Researcher: The target is a PqqD family protein from a Gemmatimonadota bacterium: MPGETTYTIPDEVLTAQLEGEAVLLDLQTKRYYRLNATAARIWKGVEDRLEPNQIVSALMEEFTVAQTTAQAETERTLRDLRARGLLT

The starting antibody Fv, numbered sequentially along each chain, is: VH: EVKLLESGPGLVQPSQTLSLTCTVSGFSVTSAQISWVRQPPGKGLEWIAAIEILGYKLYNSALKSRLSINRDTSKSQVFLKMNSLQTEDTAIYFCTRMAPKDKPDYWGPGTMVTVSS VL: DIQMTQSPPSLSASLGDKVTITCQASQDINKYLAWYQQKPGKAPRQLIRYASKLELGTPSRFSGSGSGRDFSFSISNVASEDIASYYCLQYYDVSTFGAGTKLEIK

Modelled complex:
Amino acid sequence: MPGETTYTIPDEVLTAQLEGEAVLLDLQTKRYYRLNATAARIWKGVEDRLEPNQIVSALMEEFTVAQTTAQAETERTLRDLRARGLLT
Amino acid sequence: EVKLLESGPGLVQPSQTLSLTCTVSGFSVTSAQISWVRQPPGKGLEWIAAIEILGYKLYNSALKSRLSINRDTSKSQVFLKMNSLQTEDTAIYFCTRMAPKDKPDYWGPGTMVTVSS
Amino acid sequence: DIQMTQSPPSLSASLGDKVTITCQASQDINKYLAWYQQKPGKAPRQLIRYASKLELGTPSRFSGSGSGRDFSFSISNVASEDIASYYCLQYYDVSTFGAGTKLEIK
């Protein structure tokens, strides 16, 4: 398959932007999740179909964080979102 | 209005611990990376330490065994400690908000620290 | 830590000259390099980020280029207000400054 890791947002997950943050609503479970500024950027990257390394670069540019920090935060956030059923 | 202001002891003796405070206003201390940069008289800039927006800490590897950076969000302050001072640690110490996308960098005026016996 | 080798350590230029300063990183840092200006007695100011992107308020006669390990900073049409020291900073990992370049006008 093209691309090493691909994440997809399920159709039942709705997103609302809120001042650089985001709120996710899972229509299947009726739960909502608040994403802080960095998690919201990672989520936006998934919405835009960016690969993980592109998401890392976006964090570094927007938040002035080291590559190792951005990498670890991206990996953790994607793993957590997938574990919660917000990504496939 | 974004402002950063360093405060510190001015004169310290070798082997003592330096404690510096950066007081910020006009932005949340958790919304940007805050860094410490020093400059010995007549010499270049040396990046020392930073605390990133999620609380991760970065240190200059040559100084790391002597450094500690922390922040107190409720007081809008970032703290730098440096142990085992030597005369080579004499410098102006700046705190700065490094420029994120579409925003300028901001620097304090710097505070002079002289290490002398 | 990533070492930044900046050259030259000093430059003397005439008004209207083009000058170029270089920085070489000890490893690939992509484009995570910034350029700073420090006028005598003042705090530094970031002029360029991401190797080539001018910050708001940076005159267009300043430019930056490069990626990977080799980076250049240029001032076209040098003016008297450009008397300063210039530093590269890598921010790919734990940040490090280059040693600086002092620009004088002759």

Modeller: All the structures and binding effects we discuss are predicted, and none is measured.

Researcher: The first round puts phenylalanine in place of VL Tyr32, which hydrogen-bonds to the target's Ser57 and rests against its Met60. What does that do to affinity?

Modeller: It raises the predicted affinity, and this variant becomes the parent, the design that further mutations build on. The bond to target Ser57 goes, but the ring lies against target Met60 and Glu61, and VL Tyr92 also reaches Met60. The added packing may outweigh the lost hydroxyl.

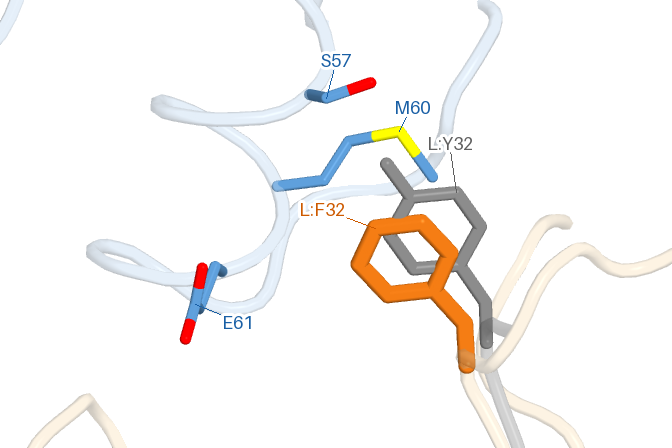
Phenylalanine in place of VL Tyr32, with the old side chain gray, the new one orange, and target Ser57, Met60 and Glu61 blue. In every panel, a dashed line is a polar contact in that particular model; the text goes by what most predictions agree on, which may be fewer bonds.

Researcher: Next is lysine in place of both VH Gln33, which hydrogen-bonds to the backbone of target Thr64, and VH Pro100, which grazes target Glu62 and Thr64. Would swapping the parent for this variant improve our hit?

Modeller: No, it is a large predicted setback, with no reliable binding pose. Two long, charged side chains may be hard to fit near target Thr64, or CDR-H3 may need the proline's stiffness.

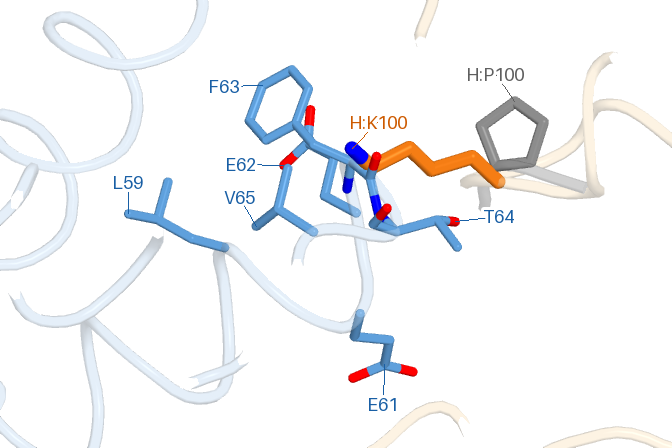
Lysine in place of VH Pro100, laid onto the parent's pose near target Glu61, Glu62 and Thr64.

Researcher: Now take isoleucine in place of that VH Pro100, with phenylalanine in place of VH Leu58, which sits against target Ala66. Does this do anything to binding?

Modeller: Yes, it sharply weakens predicted binding, and the antibody's placement becomes uncertain. Losing the proline is again a suspect, though the larger ring could equally be crowding target Ala66.

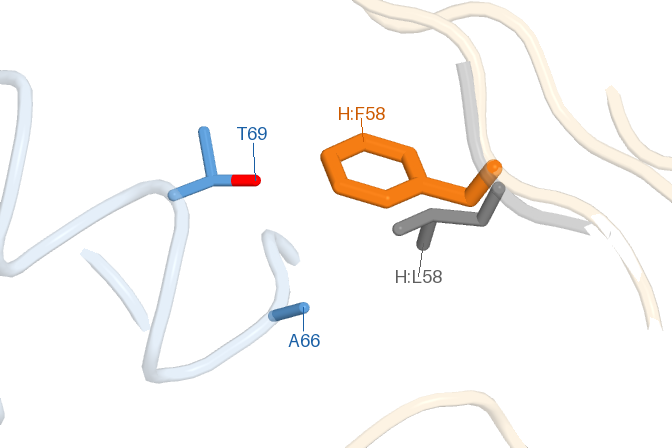
Phenylalanine in place of VH Leu58, overlaid on the parent's pose beside target Ala66 and Thr69.

Researcher: VL Phe32 lies against target Met60 and Glu61, while VL Tyr91 brushes target Thr64, Val65 and Ala66. True or false: glutamate in place of Phe32, with alanine in place of Tyr91, makes a weaker binder.

Modeller: True, it is predicted to be far weaker, with no trustworthy pose. Two aromatic rings disappear, and the new glutamate may repel target Glu61, but I cannot separate these effects.

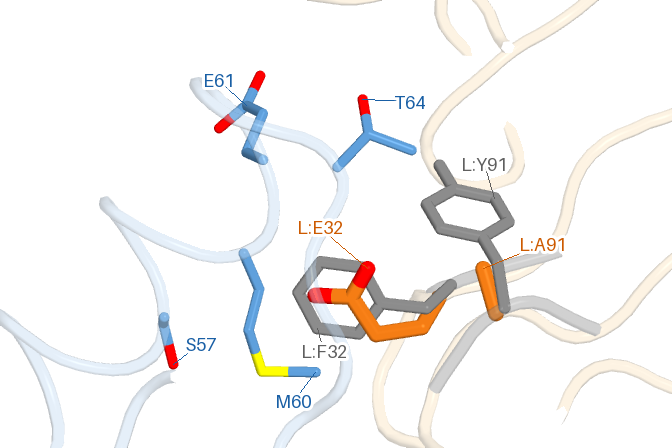
Glutamate in place of VL Phe32 and alanine in place of VL Tyr91, with target Ser57, Met60, Glu61 and Thr64.

Researcher: This round has leucine in place of that VL Phe32, arginine in place of VH Ile53 and phenylalanine in place of VH Tyr56. Ile53 contacts target Phe63, and Tyr56 leans on target Thr69 and hydrogen-bonds to target Glu73. What happens to affinity?

Modeller: The computed affinity falls steeply, and no dependable complex emerges. A charge replacing a hydrophobic contact, a missing hydroxyl and a lost ring could each contribute.

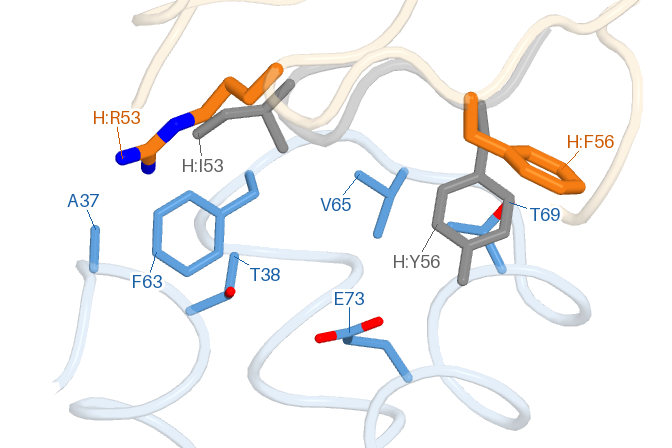
Arginine in place of VH Ile53 and phenylalanine in place of VH Tyr56, laid onto the parent's pose near target Phe63, Thr69 and Glu73.

Researcher: VH Leu54 nestles against target Thr38 and Glu73. Would asparagine in its place improve on the parent?

Modeller: No, it is a major predicted setback, and this mutation alone leaves the pose unresolved. Asparagine is close to leucine in size but polar, which suggests that this spot needs a nonpolar surface, even though its target neighbours carry polar groups.

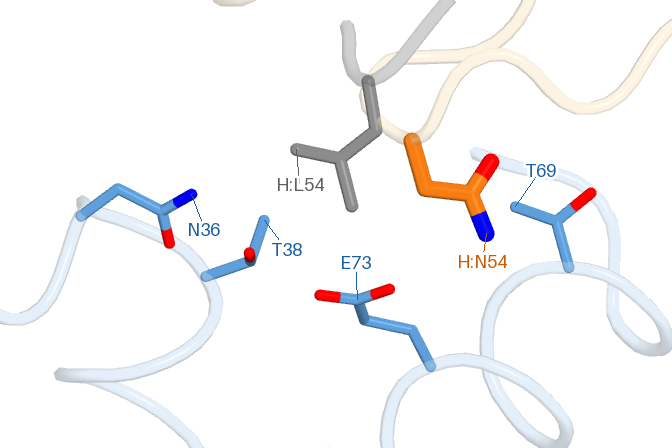
Asparagine in place of VH Leu54, with target Asn36, Thr38, Thr69 and Glu73.

Researcher: Next come arginine in place of VH Glu52 and proline in place of VH Leu58. On the target, Glu52 touches Val65 and Thr69 and hydrogen-bonds to Thr69 and the Ala66 backbone. VL Leu58 also meets Ala66. Does binding change at all?

Modeller: Yes, modelled binding is much weaker, with no clear docking arrangement. Arginine's side chain cannot accept hydrogen bonds as glutamate's does, and proline may distort the backbone. Either could be enough.

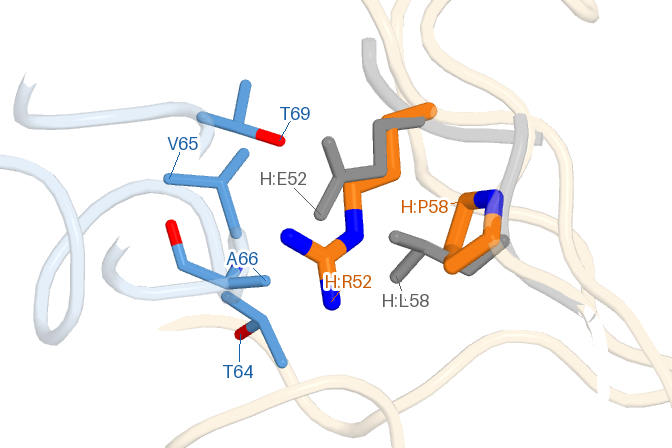
Arginine in place of VH Glu52 and proline in place of VH Leu58, overlaid on the parent's pose near target Val65, Ala66 and Thr69.

Researcher: VL Asp93 only skims target Ala66 and Thr68. True or false: tyrosine in its place makes a weaker binder.

Modeller: False. Predicted binding barely shifts, so the parent stays. The tyrosine settles against target Thr68, while VH Gln33 loses its hydrogen bond to the target's Thr64 backbone. The gain and loss may cancel.

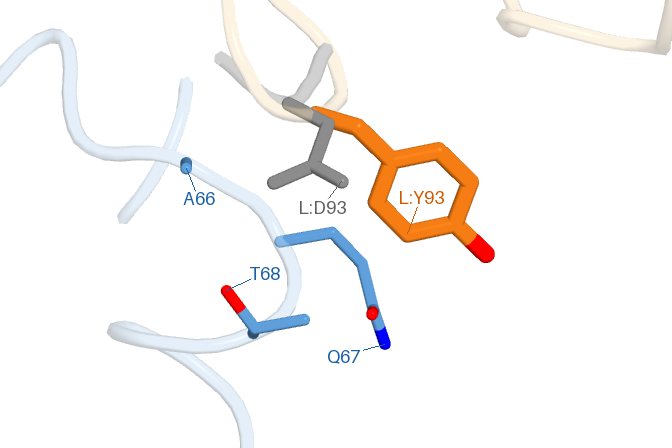
Tyrosine in place of VL Asp93, with target Ala66, Gln67 and Thr68.

Researcher: Now tyrosine returns in place of VL Phe32, with isoleucine in place of VL Tyr92. Phe32 touches target Met60 and Glu61. Tyr92 touches target Met60 and Gln67, bonding backbone to backbone with the latter. What does the pair do to affinity?

Modeller: Nothing meaningful. Predicted affinity holds steady, and neither mutation is kept. VL Tyr32 regains target Ser57, and VL Ile92 holds target Gln67 but loses Met60. VL Asp93 gains hydrogen bonds to the target backbone at Gln67 and Thr68, VH Ala99 loses its bond to target Thr64, and VH Lys101 shifts its packing from target Glu62 to Glu61. These trades seem to balance.

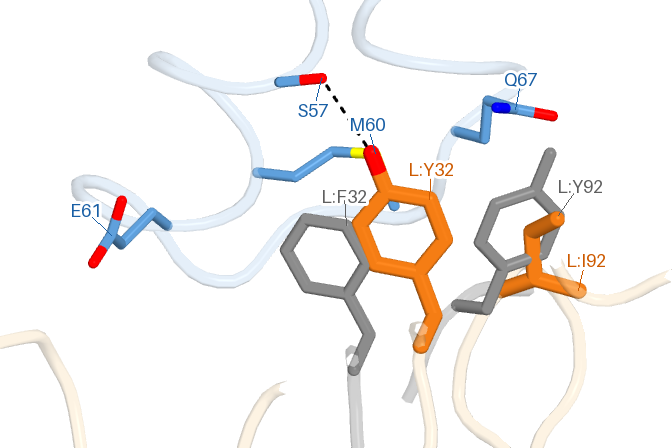
Isoleucine in place of VL Tyr92 and tyrosine in place of VL Phe32, with target Ser57, Met60, Glu61 and Gln67.

Researcher: Consider valine in place of both VH Ile53, by target Phe63, and VL Phe32, by target Met60 and Glu61. With them comes arginine in place of VH Lys101, which touches target Glu62 and shares a backbone hydrogen bond with it. Would this variant improve our hit?

Modeller: No, the prediction is a severe setback, without a credible pose. Charge and hydrophobic character are preserved, so shape may be the issue. The valines may fall short of their partners, or arginine may fit poorly.

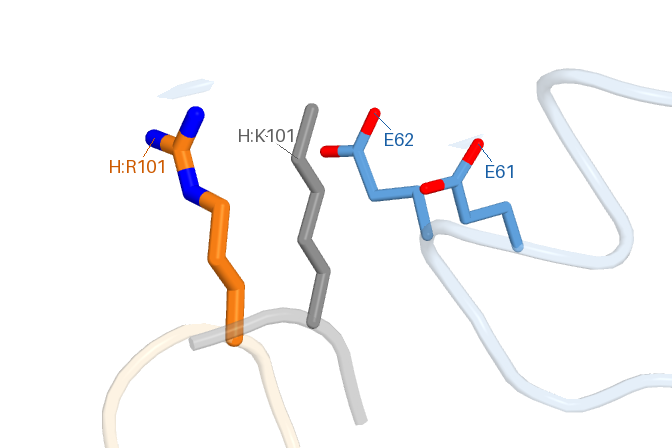
Arginine in place of VH Lys101, laid onto the parent's pose beside target Glu61 and Glu62.

Researcher: At those same contacts with target Phe63 and Glu62, does proline in place of VH Ile53, with glycine in place of VH Lys101, do anything to binding?

Modeller: Yes, it greatly weakens predicted binding, and the contacts cannot be assigned reliably. Proline restricts a backbone and glycine loosens it, so either loop could lose its shape as well as its packing.

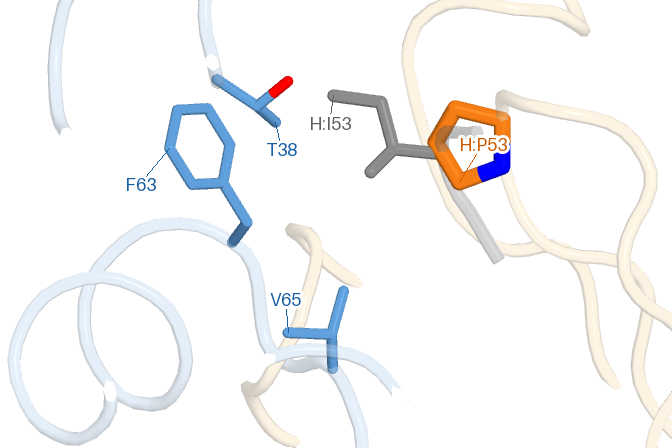
Proline in place of VH Ile53, overlaid on the parent's pose near target Thr38, Phe63 and Val65.

Researcher: VH Met98 rests on target Thr64, and VL Asn30 just reaches target Ser57. True or false: phenylalanine in place of Met98, with glutamine in place of Asn30, makes a weaker binder.

Modeller: False, it is predicted to be stronger and becomes the parent. VH Phe98 keeps the Thr64 contact, and VL Gln30 hydrogen-bonds to Ser57, plausibly through its extra length. Target Glu61 gains a salt bridge with VH Lys101 and packing from VL Tyr50, though VH Gln33 loses its bond to target Thr64. Either mutation, or both, could be responsible.

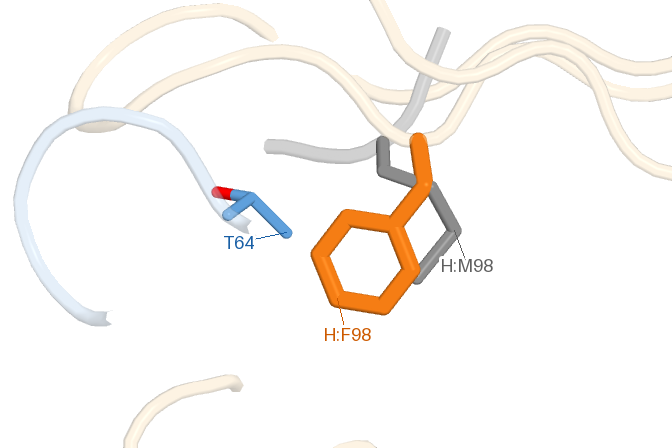
Phenylalanine in place of VH Met98, with target Thr64.

Researcher: Next is glycine in place of VH Ala99, whose backbone hydrogen-bonds to target Thr64, and serine in place of VL Lys53, which has no consistent target contact. What do they do to affinity?

Modeller: Computed affinity stays about level, so the parent is unchanged. The glycine keeps the bond, which needs no side chain, and the serine also makes no lasting contact. That probably explains the flat result.

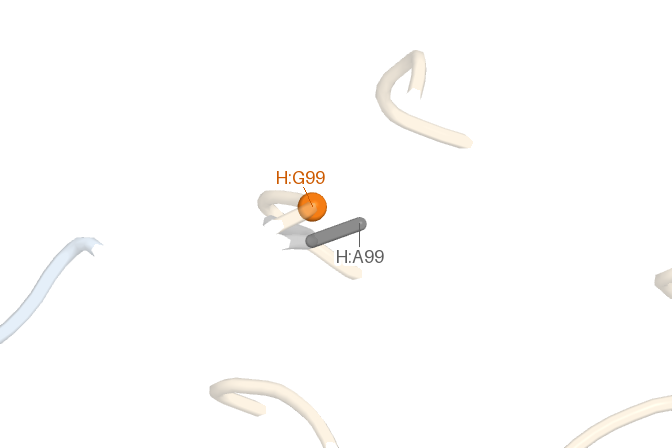
Glycine in place of VH Ala99, with no target residue close enough to draw.

Researcher: VL Glu55 also lacks a regular partner on the target. Would methionine in its place improve on the parent?

Modeller: No, it is a predicted setback. The methionine finds no partner either, and although VL Phe32 gains contact with target Ser57, VH Lys101 loses its salt bridge to target Glu61 and its backbone bond to target Glu62. VL Glu55 may help position CDR-H3 indirectly.

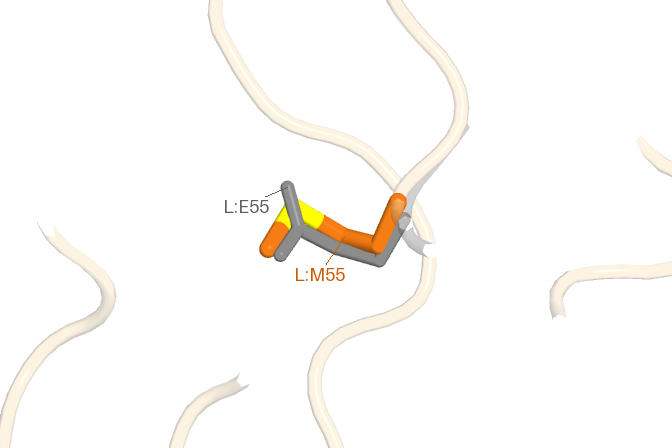
Methionine in place of VL Glu55, with no target residue near enough to show.

Researcher: Now we have tryptophan in place of VH Ile53, alanine in place of VH Leu54 and asparagine in place of VL Arg49. Ile53 contacts target Phe63 and Val65, Leu54 meets target Thr38 and Glu73, and the framework's Arg49 grazes target Thr64. Does binding respond?

Modeller: Yes, predicted binding is far weaker. The tryptophan keeps its predecessor's contacts and adds target Thr38, but the alanine and asparagine hold on to nothing, and VH Lys101 loses its grip on target Glu61 and Glu62. Removing VH Leu54 is a likely contributor, given the earlier asparagine result, but it is not isolated here.

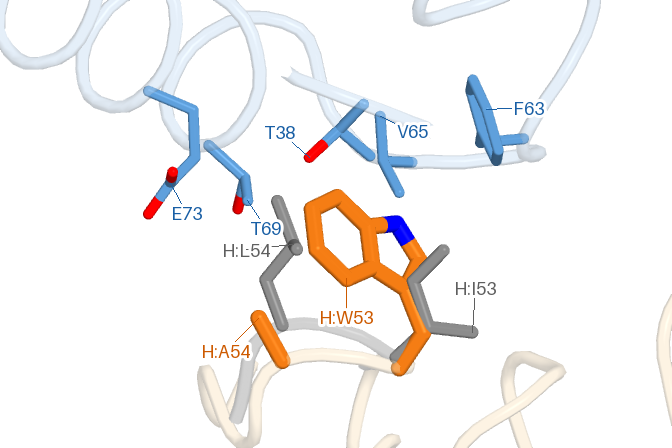
Tryptophan in place of VH Ile53 and alanine in place of VH Leu54, with target Thr38, Phe63, Val65 and Glu73.

Researcher: Glycine in place of VH Ala99 and serine in place of VL Lys53 come up again, now with glycine in place of VH Gln33, which only brushes target Thor64 in this parent. True or false: these make a weaker binder.

Modeller: False, modelled binding strengthens, and all three enter the parent. VH Gly99 keeps the backbone bond to Thr64, neither VH Gly33 nor VL Ser53 steadily touches the target, and VH Leu54 gains target Val65 and Thr69. The other two mutations were neutral as a pair, which points to Gly33, at least in their company. Removing the glutamine may let CDR-H2 settle closer.

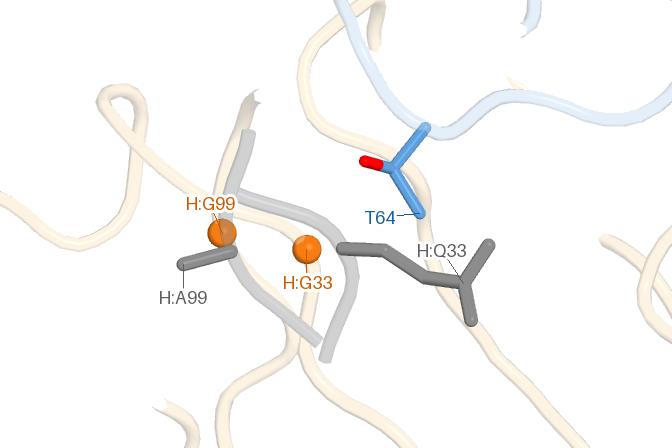
Glycine in place of both VH Ala99 and VH Gln33, with target Thr64.

Researcher: VL Val94 makes no persistent target contact. What does alanine in its place do to affinity?

Modeller: It lowers the predicted affinity, so valine stays. The alanine skims target Ala66, while VH Leu54 loses target Val65 and Thr69. Valine may support the arrangement of the loops, though the contacts do not explain an effect across the chains.

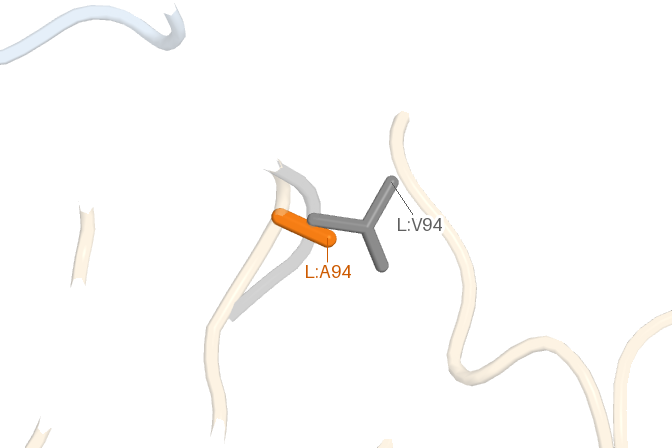
Alanine in place of VL Val94, with no target residue close enough to draw.

Researcher: Which design comes out best overall?

Modeller: The one carrying VH Gly33, Phe98 and Gly99 with VL Gln30, Phe32 and Ser53. It is predicted to bind far better than the start, with moderate confidence in its interface. Its sequence is: VH: EVKLLESGPGLVQPSQTLSLTCTVSGFSVTSAGISWVRQPPGKGLEWIAAIEILGYKLYNSALKSRLSINRDTSKSQVFLKMNSLQTEDTAIYFCTRFGPKDKPDYWGPGTMVTVSS VL: DIQMTQSPPSLSASLGDKVTITCQASQDIQKFLAWYQQKPGKAPRQLIRYASSLELGTPSRFSGSGSGRDFSFSISNVASEDIASYYCLQYYDVSTFGAGTKLEIK

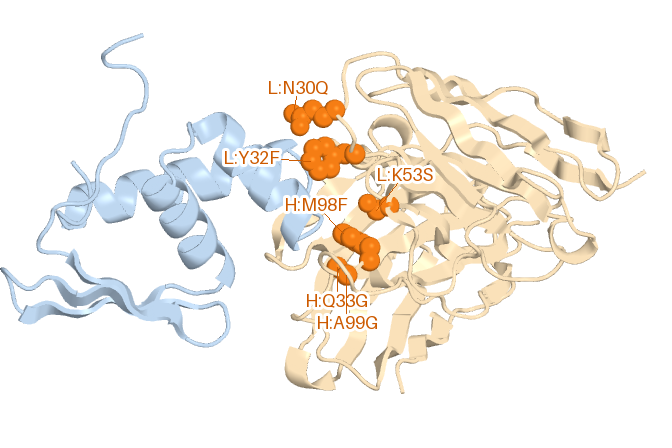
The whole final complex, with the target pale blue, the binder pale orange and the side chains that differ from the start as orange spheres.

Researcher: So what does this target want from a binder?

Modeller: The predictions favor a close fit around the target's Thr64 to Ala66 loop and its flanking helices. In CDR-H2, that means a hydrogen-bond acceptor, VH Glu52, for target Ala66 and Thr69, and nonpolar side chains nearby. VH Leu54, against target Thr38, Val65, Thr69 and Glu73, has the clearest support. VH Ile53, Tyr56 and Leu58 meet target Phe63, Glu73 and Ala66 respectively, but like Glu52 they change only in combinations.

Target Thr64 takes aromatic packing from VH Phe98 and VL Tyr91, plus hydrogen bonds from VL Arg49 and the VH Gly99 backbone, with glycine favored nearby at VH position 33. VH Lys101 supplies a positive charge for target Glu61, VL Gln30 an amide for target Ser57, and VL Phe32 and Tyr92 rings for target Met60.

The predictions argue against making VH Leu54 polar, and against combinations that shrink or charge the hydrophobic contacts, put proline into CDR-H2 or replace VH Pro100. They also favor keeping VL Glu55 and Val94, which appear to support the interface without steadily touching the target.